Engineer: The target is large ribosomal subunit protein uL18: MISKPDKNKTRQRRHARVRGKISGTAERPRLNVYRSNKNIYAQVIDDVEGVTLASASTLDSEVKGNNKTEKAASVGEVVAKRAAEKKIVDVVFDRGGYLYHGRVQALAEAARENGLKF

The starting binder is a 68-residue minibinder: SEDELDDEFDMLMQELYDLMTEVIGASEEEVLGIYRRLKKLSPKDRVRIVRKMVRKWAALAKAKRAAQ

This is the structural model for those sequences.
């Protein structure tokens, strides 16, 4: 279980509303973000085929940084480079119902700087 | 440390967003406005203020649930 359902119901409802409007395809996969207290995760998903095309997280040895914000930027860089290896450039961003600030923002900005368009 | 204060601020701003959404349907732009104002303050001051805001909005959310 990634989070406690009772305490995160508002974020989960917000995310569900977004998912009603956003779907990833092979041509434009969904860049999804999930954040816990200690870690941040990014996935590039083809929702039509039900597969993850690329992923990265703060659990990866390639991810570097002196604090959580720098590590989040490193996750964005790594996932963008892994997506590029599969010739993925154009994505639809799904920030998971999170406020666009802090670690989520750092990840997204680094992903853009490293080749993802969204 | 400043890193710990920044981490706490990040998490508390998310909590504030969730609470204000529940109570008044606050938009992301309304909450980002608060975020930008608080970012002008020292790390200690912005964490202190957002803690107070989270406590206020948590009480409002609790009251709203009890009335339903």
């Amino acid at each position: 279980m990634i989070s406690k359902p009772d305490k995160n119901k508002t974020r989960q409802r917000r995310h569900a509303r977004v998912r009603g409007k956003i779907s990833g395809t092979a041509e434009r996969p969904r860049l999804n973000v999930y954040r816990s207290n200690k870690n941040i995760y990014a996935q590039v998903i083809d929702d039509v085929e039900g597969v993850t095309l690329a992923s990265a997280s703060t659990l990866d040895s390639e991810v570097k940084g002196n604090n959580k914000t720098e590590k989040a930027a490193s996750v964005g860089e790594v996932v963008a480079k892994r997506a590029a290896e599969k010739k993925i450039v154009d994505v639809v961003f799904d920030r998971g119902g999170y406020l666009y600030h802090g670690r989520v923002q750092a990840l997204a900005e680094a992903a853009r700087e490293n080749g993802l368009k969204f | 440390s400043e890193d710990e204060l920044d981490d706490e601020f990040d998490m508390l701003m998310q909590e504030l967003y969730d609470l204000m959404t529940e109570v008044i349907g606050a938009s992301e732009e309304e909450v980002l406005g608060i975020y930008r104002r608080l970012k002008k303050l020292s790390p200690k001051d912005r964490v202190r203020i957002v803690r107070k805001m989270v406590r206020k909005w948590a009480a409002l959310a609790k009251a709203k649930r009890a009335a339903q």

Where do they meet?

Analyst: The binder's first two helices cover the target's loop from R95 to G102, flanked by the target's positively charged R14, R35, K68 and R103. All structures and binding changes here are computed, with no measurement to confirm them. Each candidate is compared with the reference, the best design so far.

Engineer: Does E28D+Y35S+K62A make the binder weaker?

Analyst: No, it is predicted to be stronger and becomes the reference. In helix 2, D28 keeps the salt bridge to target R95 but gives up target L99 and Y100. S35 hydrogen-bonds to target H101, where tyrosine packed, and binder F9 now also meets H101. Position 62 makes no lasting contact. No single change can take the credit.

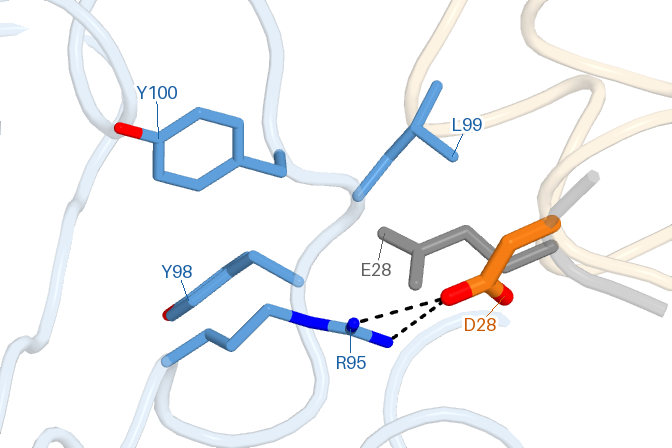
E28D near target R95, L99 and Y100, with the old side chain gray, the new orange and target residues blue. Here and below, any dashes link polar atoms that lie close in one sampled model; only those that persist from model to model count as bonds in the text.

Engineer: Does M13L render it less effective at binding?

Analyst: Yes, much less, by prediction. In helix 1, leucine keeps methionine's contact with target H101 and adds L99, but binder F9 loses H101 and binder D10 loses its hydrogen bond to the target's R103 backbone. The branched side chain may disturb its neighbors.

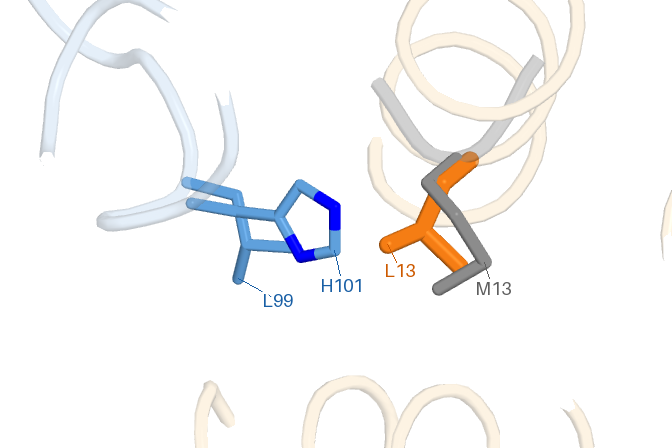
M13L with target L99 and H101.

Engineer: Is D10Y expected to increase affinity?

Analyst: No, a large decrease is expected, with no reliable binding arrangement. Binder D10 forms salt bridges with target R35 and R103 and hydrogen-bonds to H101 and the R103 backbone. A bulky, neutral tyrosine probably cannot reproduce that network.

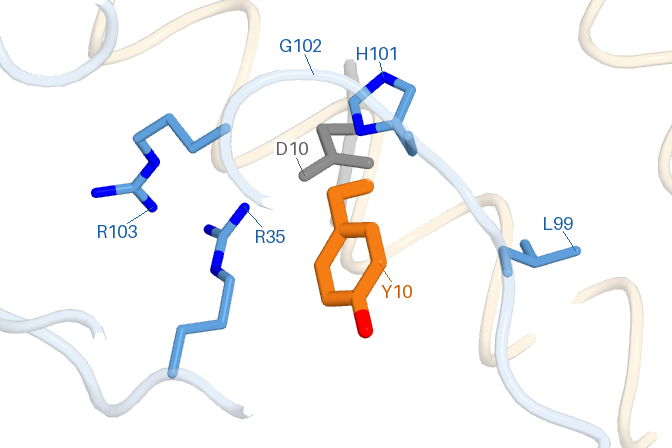
D10Y with target R35, H101 and R103.

Engineer: What is the expected outcome of D3A+M11Y+Y17W?

Analyst: Likely much impaired. Along helix 1, A3 loses the hydrogen bond to target N67, and Y11 only grazes target N37, where methionine packed. W17 still lies against target Y98 and L99 but lacks tyrosine's hydrogen bonds to target R14 and R95. Binder T21 also loses its contacts, so the damage may be shared.

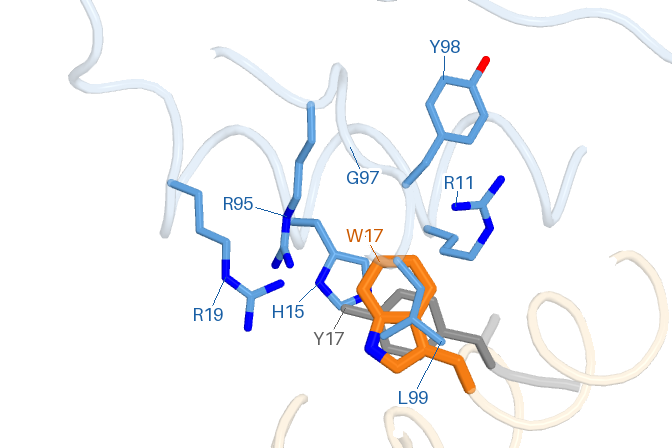
Y17W with target H15, R95, Y98 and L99.

Engineer: True or false: D7E+D10E+A62E would favor binding.

Analyst: False; it is predicted to disfavor binding strongly. E7 gains a salt bridge to target K68, and E62 makes no steady contact. E10 keeps its salt bridges but loses the hydrogen bond to target H101, while binder F9 and L32 lose that histidine too. Glutamate's extra length may be the problem.

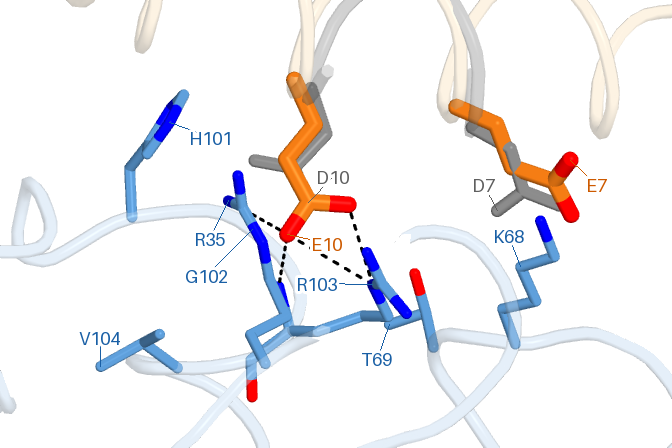
D10E and D7E with target R35, K68, H101 and R103.

Engineer: Does Y17S+S35T+K39T weaken binding?

Analyst: Yes, greatly, in the prediction, which leaves the binder's placement uncertain. Serine is probably too short to replace Y17 against target R14, R95, Y98 and L99. T35 adds a methyl group beside target H101, which binder K39 only brushed.

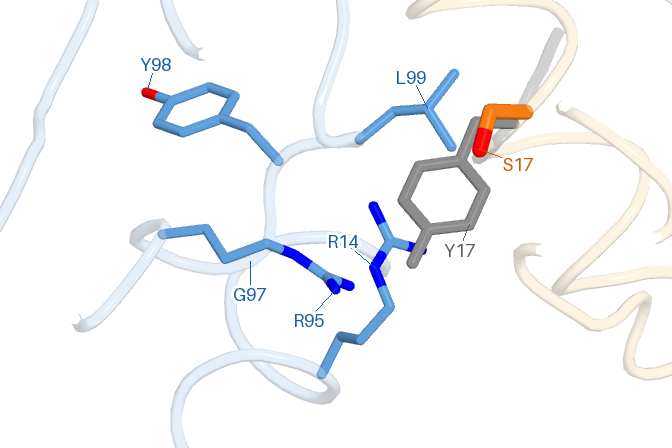
Y17S laid onto the reference pose, with target R14, R95, Y98 and L99.

Engineer: Does D3N+D7L+D18Y make binding less effective?

Analyst: Yes, far less effective in the model, with no dependable complex. The aspartates met target N67, K68 and R14, respectively, D18 through a salt bridge. Removing so much negative charge plausibly suits this basic surface poorly.

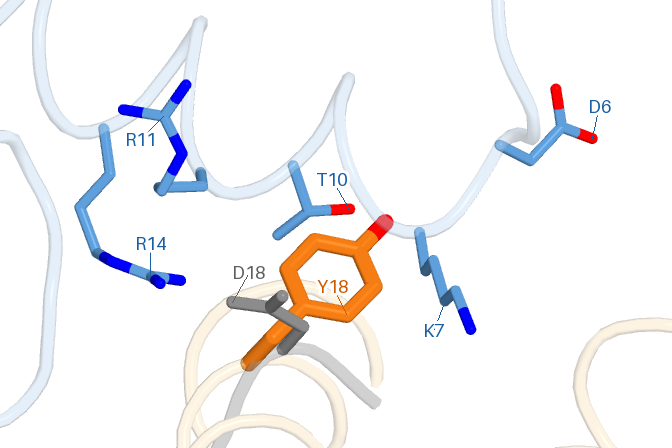
D18Y laid onto the reference pose, with target T10 and R14.

Engineer: Should D7W+S35L+R65N raise affinity?

Analyst: No, a steep drop is expected, and the docking is uncertain. Tryptophan replaces an acid beside target K68, and leucine cannot make serine's hydrogen bond to target H101. Either could matter more than R65, in helix 3, which scarcely reached target D6.

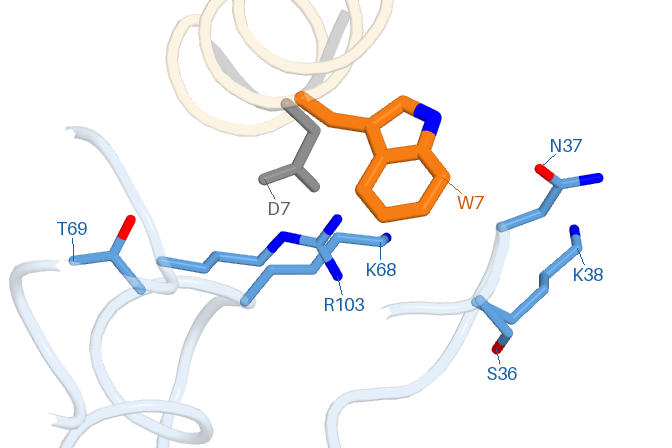
D7W with target N37, K68 and R103.

Engineer: How does Q14V compare with the reference?

Analyst: Binding is likely far poorer, and no clear pose emerges. Binder Q14 rests against target Y98 and L99 and hydrogen-bonds to the L99 backbone. Valine lacks both the reach and the amide, and is less favorable in a helix.

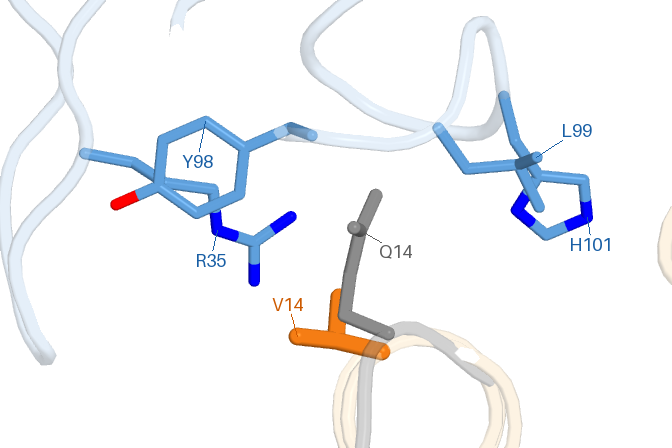
Q14V with target Y98 and L99.

Engineer: True or false: D10E+E15I+L32E would help binding.

Analyst: False; the model strongly disfavors it and cannot place it reliably. It lengthens the acid facing target R35 and R103, replaces the glutamate beside target K7, and puts a charge where binder L32 packed against target L99 and H101. Burying that charge could be costly.

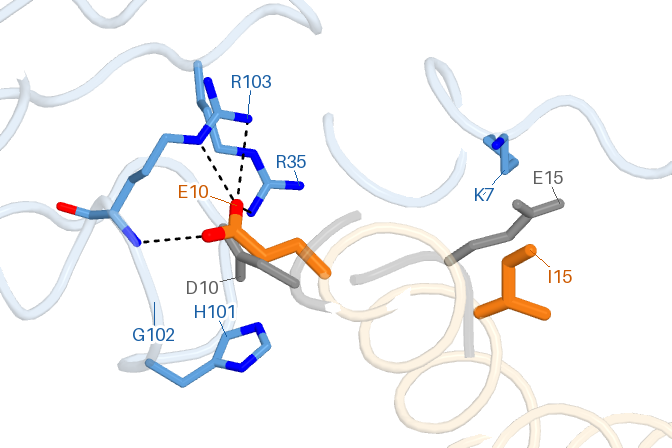
D10E and E15I with target K7, R35 and R103.

Engineer: Does E22L+D28F+L32N give a weaker binder?

Analyst: Yes, a much weaker one is predicted, with no trustworthy pose. F28 cannot form a salt bridge with target R95, and polar N32 is probably a poor partner for target L99. Binder E22 had only marginal contact with target T10.

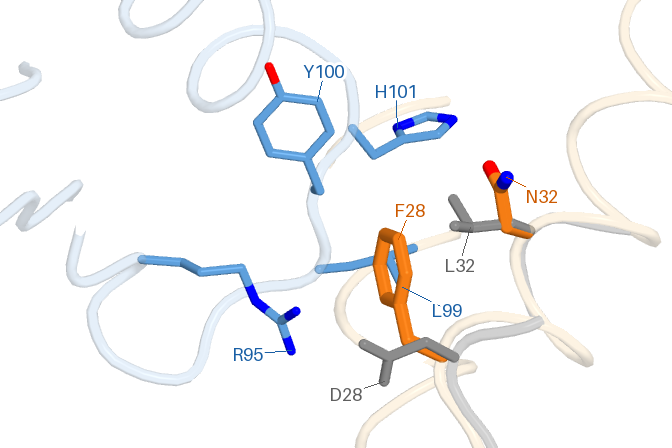
D28F and L32N laid onto the reference pose, with target R95, L99 and H101.

Engineer: Does E15D make the binder less effective?

Analyst: No, it is predicted to be about equally effective, and the reference stays. The shorter acid loses glutamate's contact with target K7, which suggests that contact contributes little.

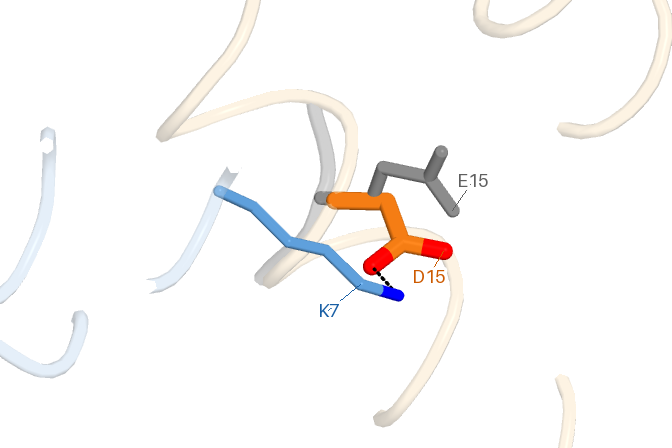
E15D with target K7.

Engineer: Is D3Y expected to increase affinity?

Analyst: Yes, an increase is expected, and this becomes the reference. Near the start of helix 1, tyrosine gives up aspartate's hydrogen bond to target N67 but still packs against it. The broader ring may cover that residue better, though the contacts alone don't explain the gain.

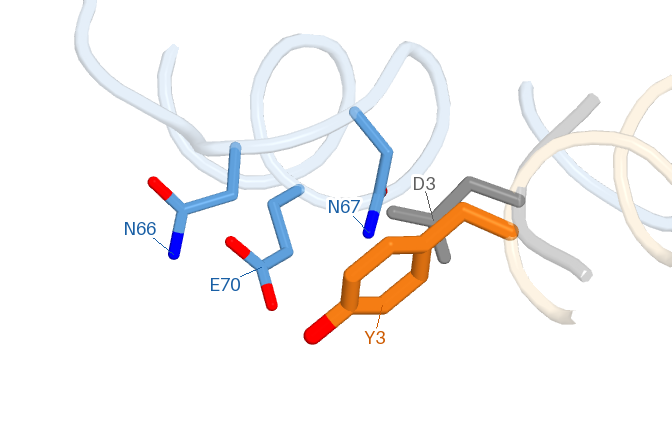
D3Y with target N66, N67 and E70.

Engineer: What is the outlook for D10E+D28E+S35Y?

Analyst: Likely impaired relative to the reference. E28 regains a hydrogen bond to the target's Y100 backbone, Y35 trades serine's hydrogen bond to target H101 for packing, and E10 keeps its salt bridges. However, binder F9, Q14 and Y17 lose contacts with target H101, L99 and R95, respectively. The larger side chains may shift the fit.

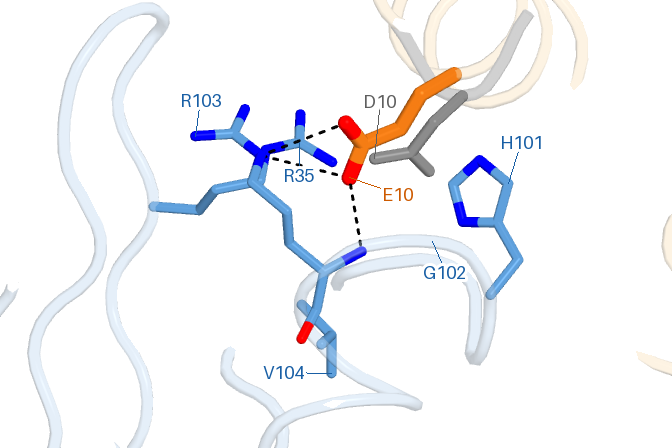
D10E with target R35, H101 and R103.

Engineer: True or false: D10Q+M13I+E22L would favor binding.

Analyst: False; binding is predicted to suffer badly, and the pose is unresolved. Q10 lacks the charge that paired with target R35 and R103, while I13 puts a branched side chain beside target H101. Both probably matter more than the peripheral position 22.

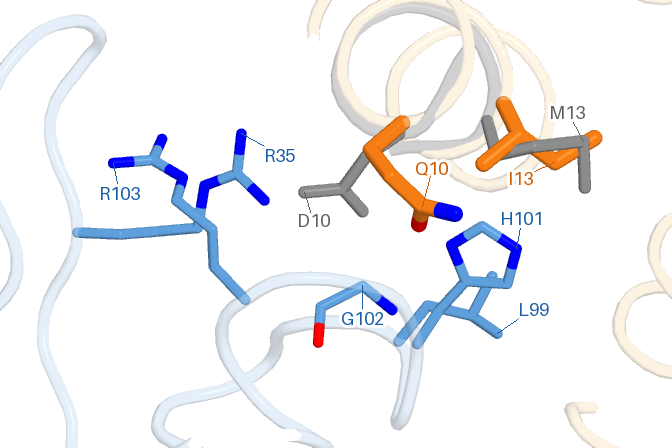
D10Q and M13I laid onto the reference pose, with target R35, H101 and R103.

Engineer: Does D10E alone weaken binding?

Analyst: Yes, it is predicted to be far weaker. The salt bridges to target R35 and R103 survive, but the hydrogen bond to target H101 goes. Binder F9 and L32 lose H101, and binder Q14 stops packing against target L99. Charge alone appears insufficient: one extra methylene seems to unsettle the surrounding fit.

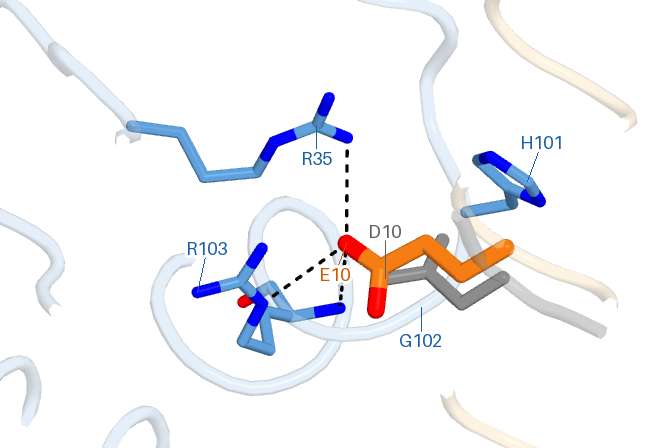
D10E with target R35, H101, G102 and R103.

Engineer: Does D10N+E15R+R65W render binding less effective?

Analyst: Yes, much less in the model, with no convincing placement. Asparagine keeps aspartate's size but cannot form salt bridges with target R35 and R103. That is the likeliest cause, since binder positions 15 and 65 have no steady contacts in the reference, although R15 also adds positive charge near a basic target.

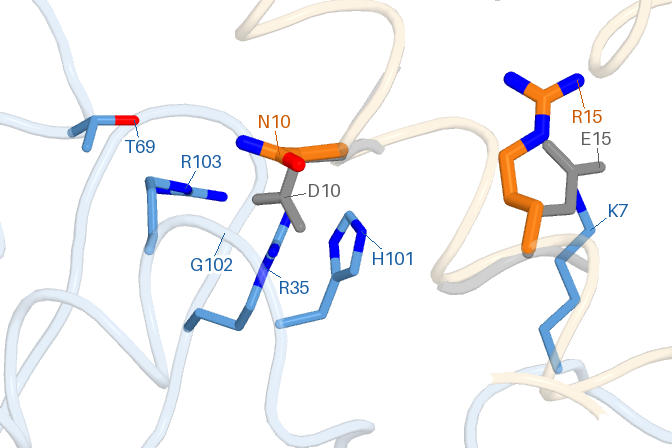
D10N and E15R laid onto the reference pose, with target K7, R35 and R103.

Engineer: Should Q14I+Y17L+T21R increase affinity?

Analyst: No, a large decrease is expected, and the bound arrangement is uncertain. I14 and L17 cannot make their predecessors' hydrogen bonds to the target's L99 backbone, R14 and R95. R21 brings a positive charge where threonine hydrogen-bonded to target R14, which may add repulsion.

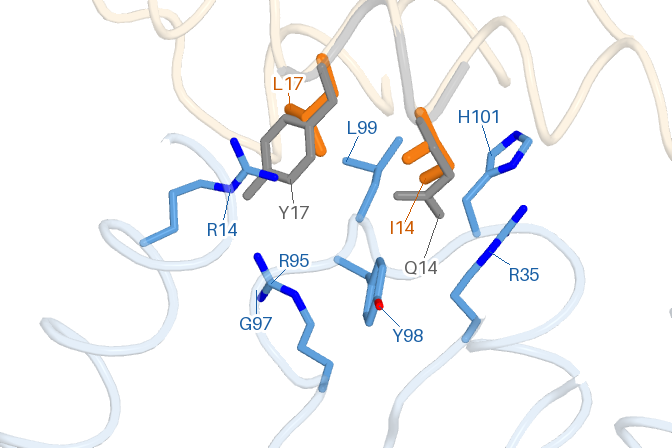
Q14I and Y17L laid onto the reference pose, with target R14, R95, Y98 and L99.

Engineer: Which design is best overall?

Analyst: The one carrying D3Y+E28D+Y35S+K62A, which has a confidently modelled interface and is predicted to bind far better than the start: SEYELDDEFDMLMQELYDLMTEVIGASDEEVLGISRRLKKLSPKDRVRIVRKMVRKWAALAAAKRAAQ

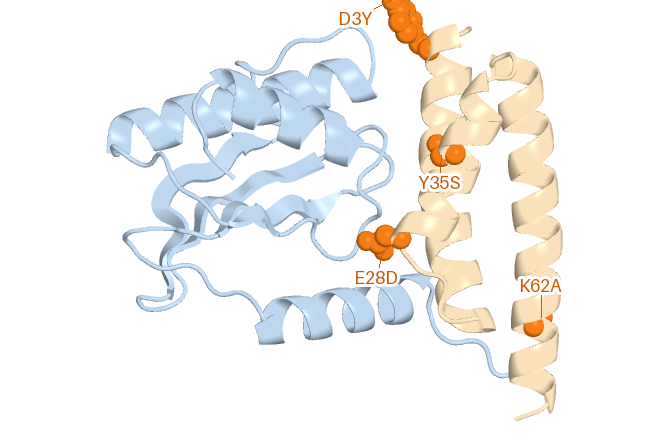
The final complex, target pale blue and binder pale orange, with side chains that differ from the start as orange spheres.

Engineer: What does this target want from a binder?

Analyst: The predictions favor precisely sized acids against its arginines and close packing around its L99 and H101. Single changes support aspartate at binder position 10, facing target R35 and R103; methionine at 13, against H101; glutamine at 14, bonded to the L99 backbone; and tyrosine at 3, against N67. Binder position 15 accepts either acid.

Combined changes suggest, less firmly, keeping binder Y17 and T21 for hydrogen bonds to target R14, and binder D7, D18 and D28 for target K68, R14 and R95. They also favor hydrophobic L32 against target L99 and small, polar S35 beside target H101. The predictions argue against lengthening or neutralizing binder D10, putting branched side chains at 13 or 14, and trading the central hydrogen bonds for hydrophobic bulk.